# Side-chain swaps in a minibinder against a DUF2007 protein

The target is a DUF2007 domain-containing protein from Actinomycetota.

Target sequence: MSGTGPDLTVLEVVPTEAEAELICSLLQDAGIPAMQRQTTMGGGAADGFPAGGPREILVRAEQLSRARETLERQQRGAG

Starting minibinder: SELRRLLRDFREFMEVNKRPDNRRNRRRRERLLDNFIMHFADYWKRPRNRREDPKVRRLLKLLLRLYRAVFAGRRADEDDIDEIEDILEELA

Here is the predicted structure of the unmutated complex.
């Protein structure tokens, strides 16, 4: 059972900075601290990701379910 | 004000969004929406502008849904677009 220090986990990987900013703003408004960082995953050696590249959005592990619920509700109507 | 500027920027997106769905108009919609979101996020991050408001939470949810639709090349929900404009008008 983990309980010491921050247990950060990846909530979502998104393709653009704009999408990451929206998600982080939404989570912060819901009281869920979130961080974002550029990812180097994928090819590992692929430094040629598009400008602005994919971003990882991280939350504390204990808030992951809540964060997902917050985001999933706005996606239901898109079809 | 800055919110009125944001509202005008969103209305420009709304006008382009009514045009035929072709590559040129899709790219223009993408640019306009991307710029709007980055400017709104910058505005909202400022401590002076932040407050707990259910309308802003709803606005952010609608913007995320809209952004994902436009970025994926899907048709955006017109009711969502109208609600975003209404909220921006109330905030401005």
């Amino acid at each position: 059972m983990s309980g010491t220090g921050p247990d950060l986990t990846v909530l979502e990987v998104v393709p653009t900075e704009a999408e990451a900013e929206l998600i982080c703003s939404l989570l912060q408004d819901a009281g869920i601290p979130a961080m974002q960082r550029q990812t180097t995953m994928g090819g590992g050696a692929a430094d040629g990701f598009p400008a602005g590249g994919p971003r990882e959005i991280l939350v504390r592990a204990e808030q992951l379910s809540r964060a997902r619920e917050t985001l999933e509700r706005q996606q239901r109507g898109a079809g | 004000s800055e919110l009125r500027r944001l509202l005008r920027d969103f209305r420009e997106f709304m006008e382009v969004n009514k045009r035929p769905d072709n590559r040129r108009n899709r790219r223009r919609r993408e640019r306009l929406l991307d710029n709007f979101i980055m400017h709104f996020a910058d505005y909202w991050k400022r401590p002076r502008n932040r407050r707990e408001d259910p309308k802003v939470r709803r606005l952010l949810k609608l913007l995320l849904r809209l952004y994902r639709a436009v970025f994926a090349g899907r048709r955006a929900d017109e009711d969502d677009i109208d609600e975003i404009e209404d909220i921006l008008e109330e905030l401005a």

All structures here are computed, and whether a swap raises, lowers or preserves binding is likewise predicted rather than measured.

## 1. M38L and L63Y

The binder's M38, in helix 2, rests against the target's E17, A18 and E21, while its L63, in helix 3, meets target L22. Do M38L and L63Y push affinity up or down?

Far down, the prediction says. The mutant cannot be placed reliably on the target. Tyrosine may be too bulky beside L22, but neither swap is tested alone. The starting design remains the incumbent, the best so far.

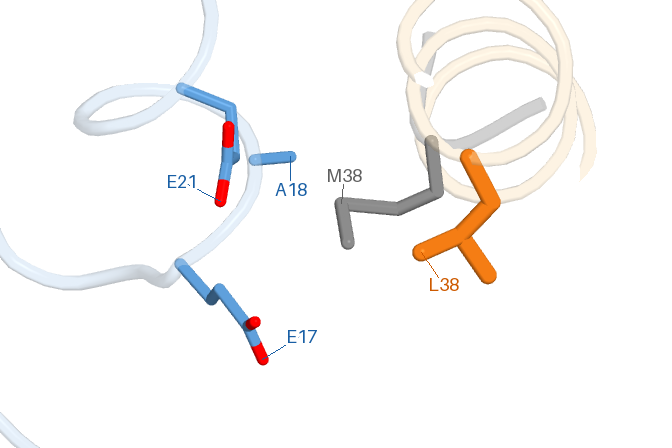
M38L overlaid on the earlier pose near target E17, A18 and E21, with the old side chain gray, the new one orange and target residues blue. Only one of the repeated predictions is pictured each time, with dashes for its possible hydrogen bonds; some don't hold up in repeat predictions, and the text doesn't count them.

## 2. F36A

The binder's F36, in helix 2, has no lasting contact with the target. Is F36A better, worse or a tie?

Worse, as modelled, so F36 stays. Alanine makes no contact either, but target L22 trades binder L63 for F40 and L60, and binder R65 leaves target A78. The ring may support the binder's own helix packing.

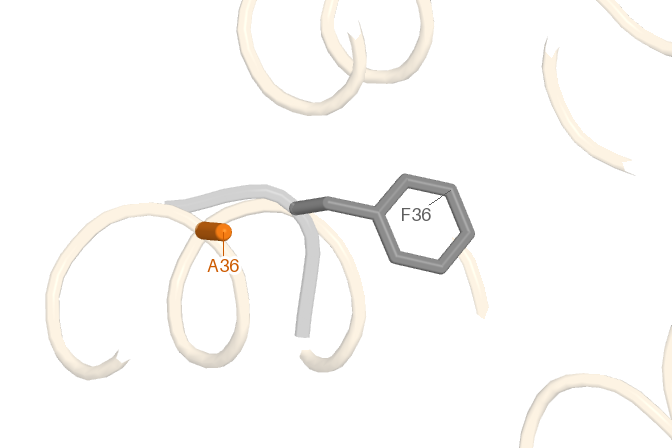
F36A, with no target residue near enough to draw.

## 3. D34N, A41M and N49D

In binder helix 2, D34 grazes target A18 and A41 lies against target E21. The binder's loop residue N49 has no regular partner. Do D34N, A41M and N49D strengthen binding?

Yes, predicted binding strengthens, and this mutant becomes the incumbent. N34 brushes T16 and A18, M41 keeps E21, and D49 stays free, while binder R57 loses its salt bridge to target D29. Methionine may cover E21 more fully, though no single swap can be credited.

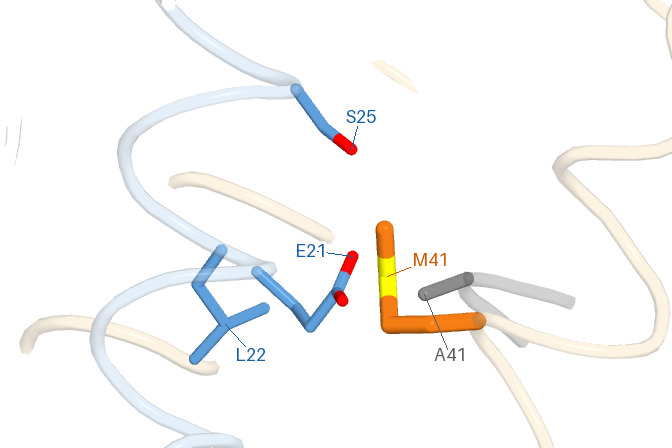
A41M beside target E21, L22 and S25.

## 4. K61P

The binder's K61, in helix 3, leans on target Q74. Should K61P go into affinity maturation?

Yes, it is predicted to boost binding and is carried forward. P61 touches L26 as well as Q74, and its backbone hydrogen-bonds to target Q75. The R57 salt bridge to target D29 returns. Proline usually strains a helix, but here its compact ring may allow a closer approach.

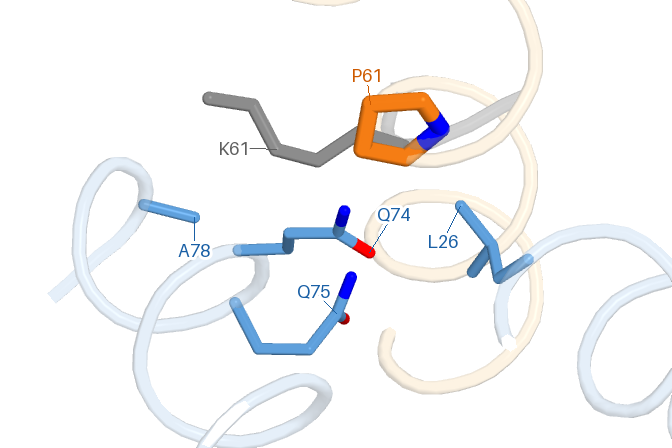
K61P beside target L26, Q74, Q75 and A78.

## 5. F71E

The binder's F71, in helix 3, holds no consistent target contact in the incumbent. Is F71E an upgrade?

No, more of a predicted sidegrade, and F71 stays. Glutamate reaches target P15 but also nears the negative E19, so added contact and repulsion may cancel.

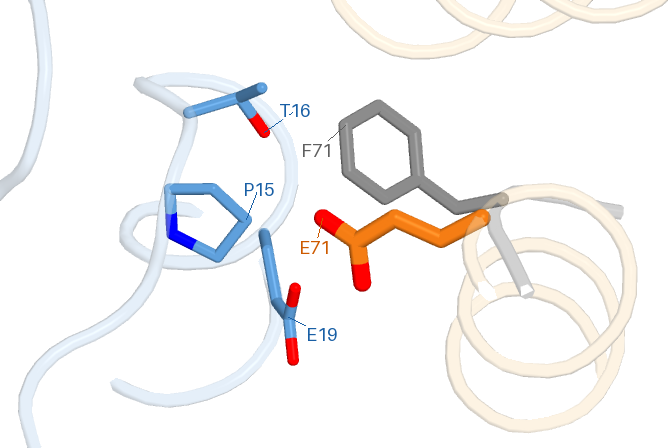
F71E beside target P15, T16 and E19.

## 6. P61L and L63K

In binder helix 3, P61 meets target L26, Q74 and Q75, and L63 sits against L22. Are P61L and L63K a gain, a loss or a wash?

A large computed loss, and both are dropped. The binder docks differently, with L61 against L22 and Q75, and K63 salt-bridged to E19. A charge probably suits the greasy spot beside L22 poorly, although the swap at 61 could also be responsible.

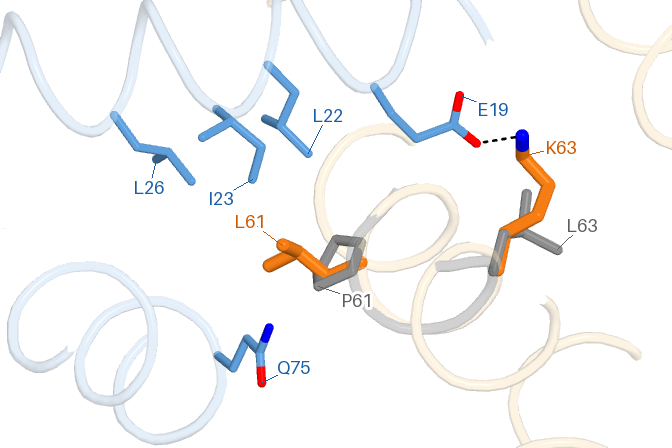
P61L and L63K, with the earlier binder overlaid on the mutant's pose, near target E19, L22, I23, L26 and Q75.

## 7. M38L and L63I

The binder's M38 now touches target E17 and A18, and its L63 still touches L22. Which way do M38L and L63I move affinity?

Down, in the model, so the incumbent stands. I63 keeps L22, but L38 loses its hold on the target and neighboring I37 leaves A18. Branched side chains may fit less well here, though the two effects cannot be separated.

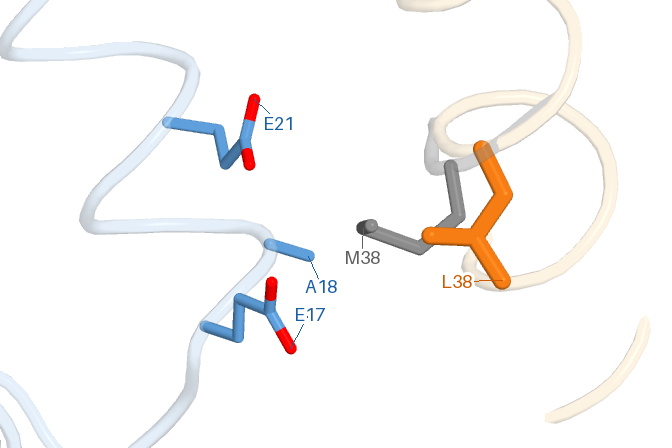
M38L beside target E17, A18 and E21.

## 8. K45R

The binder's K45, in helix 2, forms a salt bridge with target E21. Would you tag K45R better, worse or tie?

A predicted tie, so lysine stays. Arginine keeps the bridge, suggesting that either positive side chain serves. The hydrogen bond from binder P61 to target Q75 disappears at no evident cost.

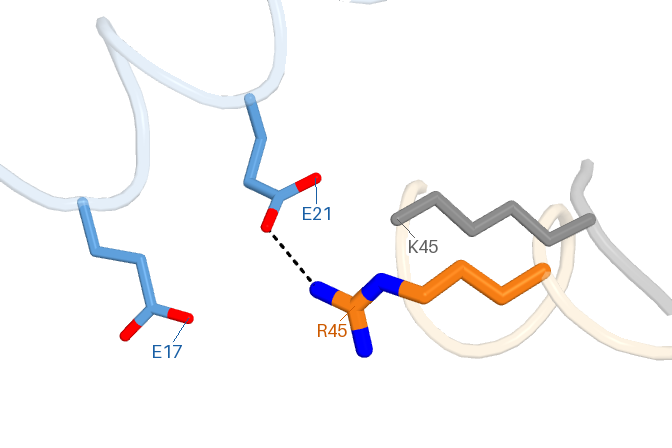
K45R beside target E17 and E21.

## 9. D77S

The binder's D77 lies in a loop without a stable target contact. Does D77S tighten binding?

No, computed binding stays about the same, and the swap is left behind. Serine finds no partner either, which probably explains the indifference.

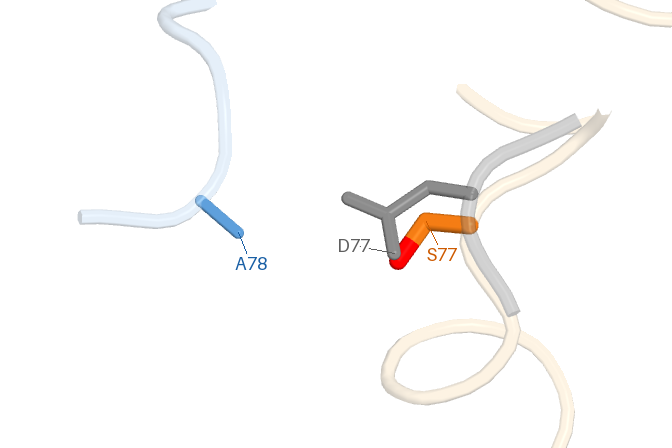
D77S near target A78.

## 10. Y67H

The binder's Y67, in helix 3, hydrogen-bonds to target T16 and lies against T16, A18 and E19. Does Y67H belong in a maturation round?

Yes, it is expected to improve binding and joins the incumbent. Histidine gives up A18 but hydrogen-bonds to both T16 and E19. Its smaller ring, with two nitrogens, seems better matched to this polar patch.

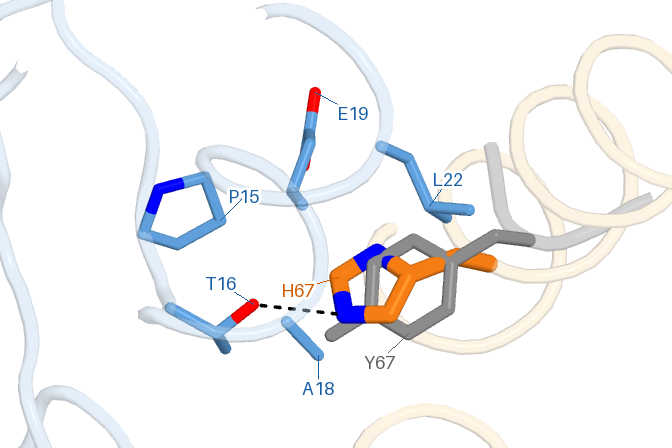
Y67H beside target P15, T16, A18, E19 and L22.

## 11. W44K and P61T

W44, in binder helix 2, has no settled partner on the target. The binder's P61 touches target L26 and bonds through its backbone to Q75. Are W44K and P61T an upgrade?

Yes, a predicted upgrade, and both are kept. K44 hydrogen-bonds to target S25, while T61 trades L26 for Q74 and retains the Q75 bond. Binder L60 shifts from S25 to L22, and K45 loses its bridge to E21. The new hydrogen bond or a less strained helix could each contribute.

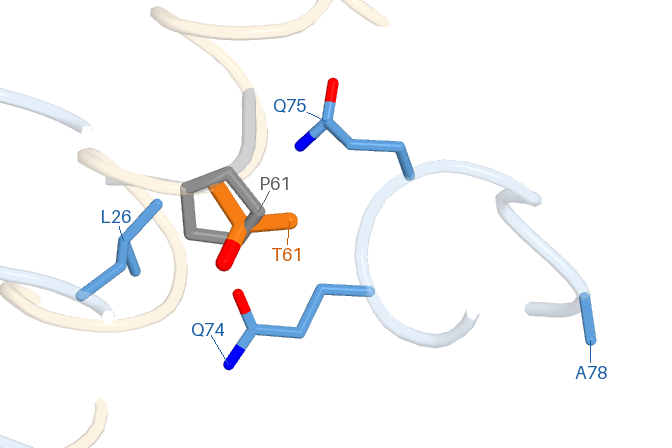
P61T beside target L26, Q74, Q75 and A78.

## 12. I37W and H67R

The binder's I37, in helix 2, nestles against target A18 and L22, and its H67 bonds to T16 and E19. Do I37W and H67R bring a gain, a loss or a wash?

A heavy predicted loss, and neither is kept. No trustworthy docking emerges. Tryptophan may crowd the target helix, or arginine may be too long for histidine's site.

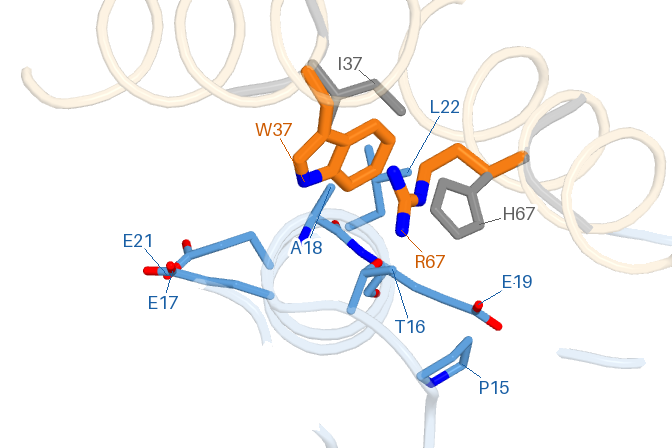
I37W and H67R overlaid on the earlier pose near target P15, T16, E17, A18, E19, E21 and L22.

## 13. N17Y and P47Q

Neither the binder's N17, in helix 1, nor its loop residue P47 regularly touches the target. Do N17Y and P47Q raise or lower affinity?

Neither, the model suggests, so the incumbent holds. Both new side chains also stay clear of the target. Binder K45 regains its bridge to target E21 without apparent benefit.

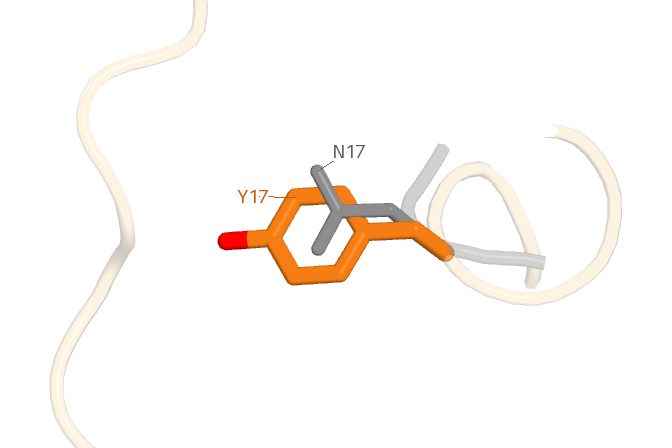
N17Y, with no target residue within drawing range.

## 14. L63M

The binder's L63 rests on target L22. Is L63M better, worse or tied?

Tied, by prediction, and leucine stays. Methionine keeps L22, and binder F71 picks up target P50. A flexible hydrophobic side chain of similar size apparently does the same job.

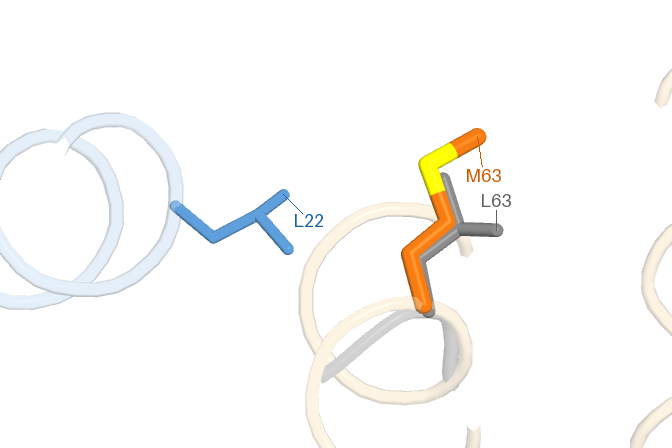
L63M beside target L22.

## 15. L60M

The binder's L60, in helix 3, covers target L22 and L26. Does L60M strengthen binding?

No, modelled binding hardly changes, and L60 remains. Methionine keeps both leucines and adds S25, and binder R65 bonds to the backbone of target Q75, but binder L64 loses L22. These shifts may balance out.

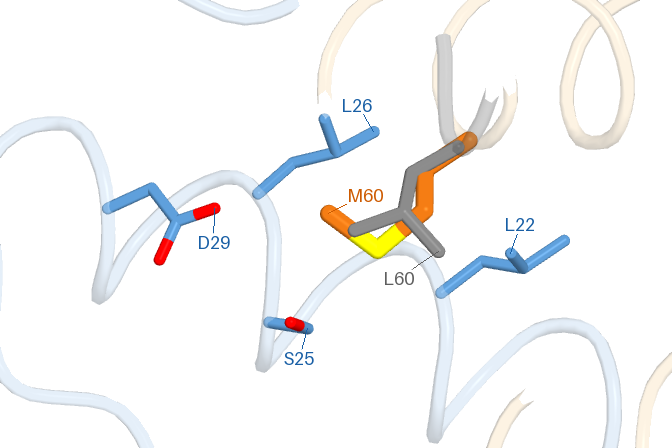
L60M beside target L22, S25, L26 and D29.

## 16. M38N

The binder's M38 lies across target E17, A18 and E21. Should M38N go forward for maturation?

It is optional, since predicted binding seems unaffected, and the incumbent keeps methionine. Asparagine only skims A18. Methionine's contacts thus look dispensable, and they do not by themselves explain the setbacks in the M38L mutants.

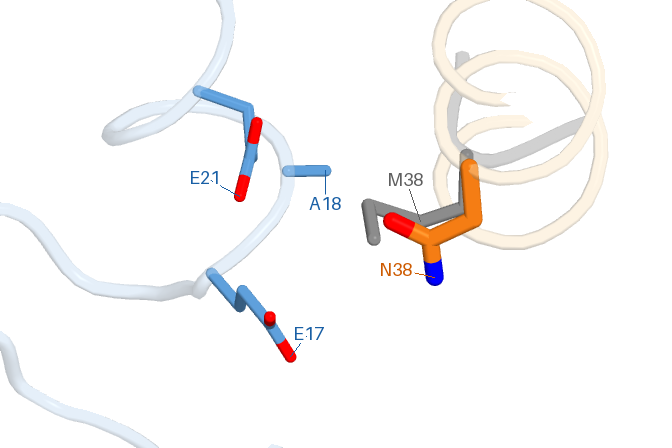
M38N beside target E17, A18 and E21.

## What this target wants

The best design is mutant 11, which carries D34N, A41M, W44K, N49D, K61T and Y67H. It is predicted to bind far better than the start, with a confidently modelled interface.

Final minibinder: SELRRLLRDFREFMEVNKRPDNRRNRRRRERLLNNFIMHFMDYKKRPRDRREDPKVRRLLTLLLRLHRAVFAGRRADEDDIDEIEDILEELA

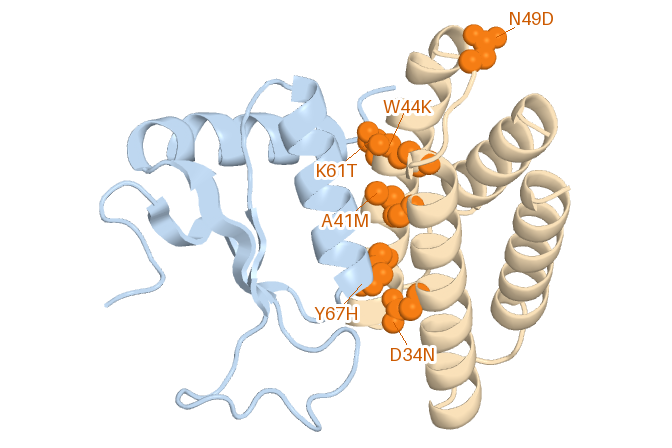
The final complex, with the target pale blue, the binder pale orange and side chains that differ from the start as orange spheres.

The predictions favor medium-sized hydrophobic side chains at binder positions 37, 60, 63 and 64, covering target A18, L22, I23 and L26. Methionine can replace leucine at 60 or 63.

Around this core, they favor histidine at 67 for target T16 and E19, and a compact residue at 61 near Q74 and Q75. The best design also pairs R68 with target E12 and E19, K44 with S25 and M41 with E21, though these are never tested singly. Position 38 tolerates asparagine, and the salt bridge from 45 appears optional.

The predictions argue against trimming F36, even though it lies off the interface. They also advise caution with bulk at 37, arginine at 67, leucine at 38 or 61, and aromatic, charged or beta-branched residues at 63, all of which fared poorly but only in paired swaps.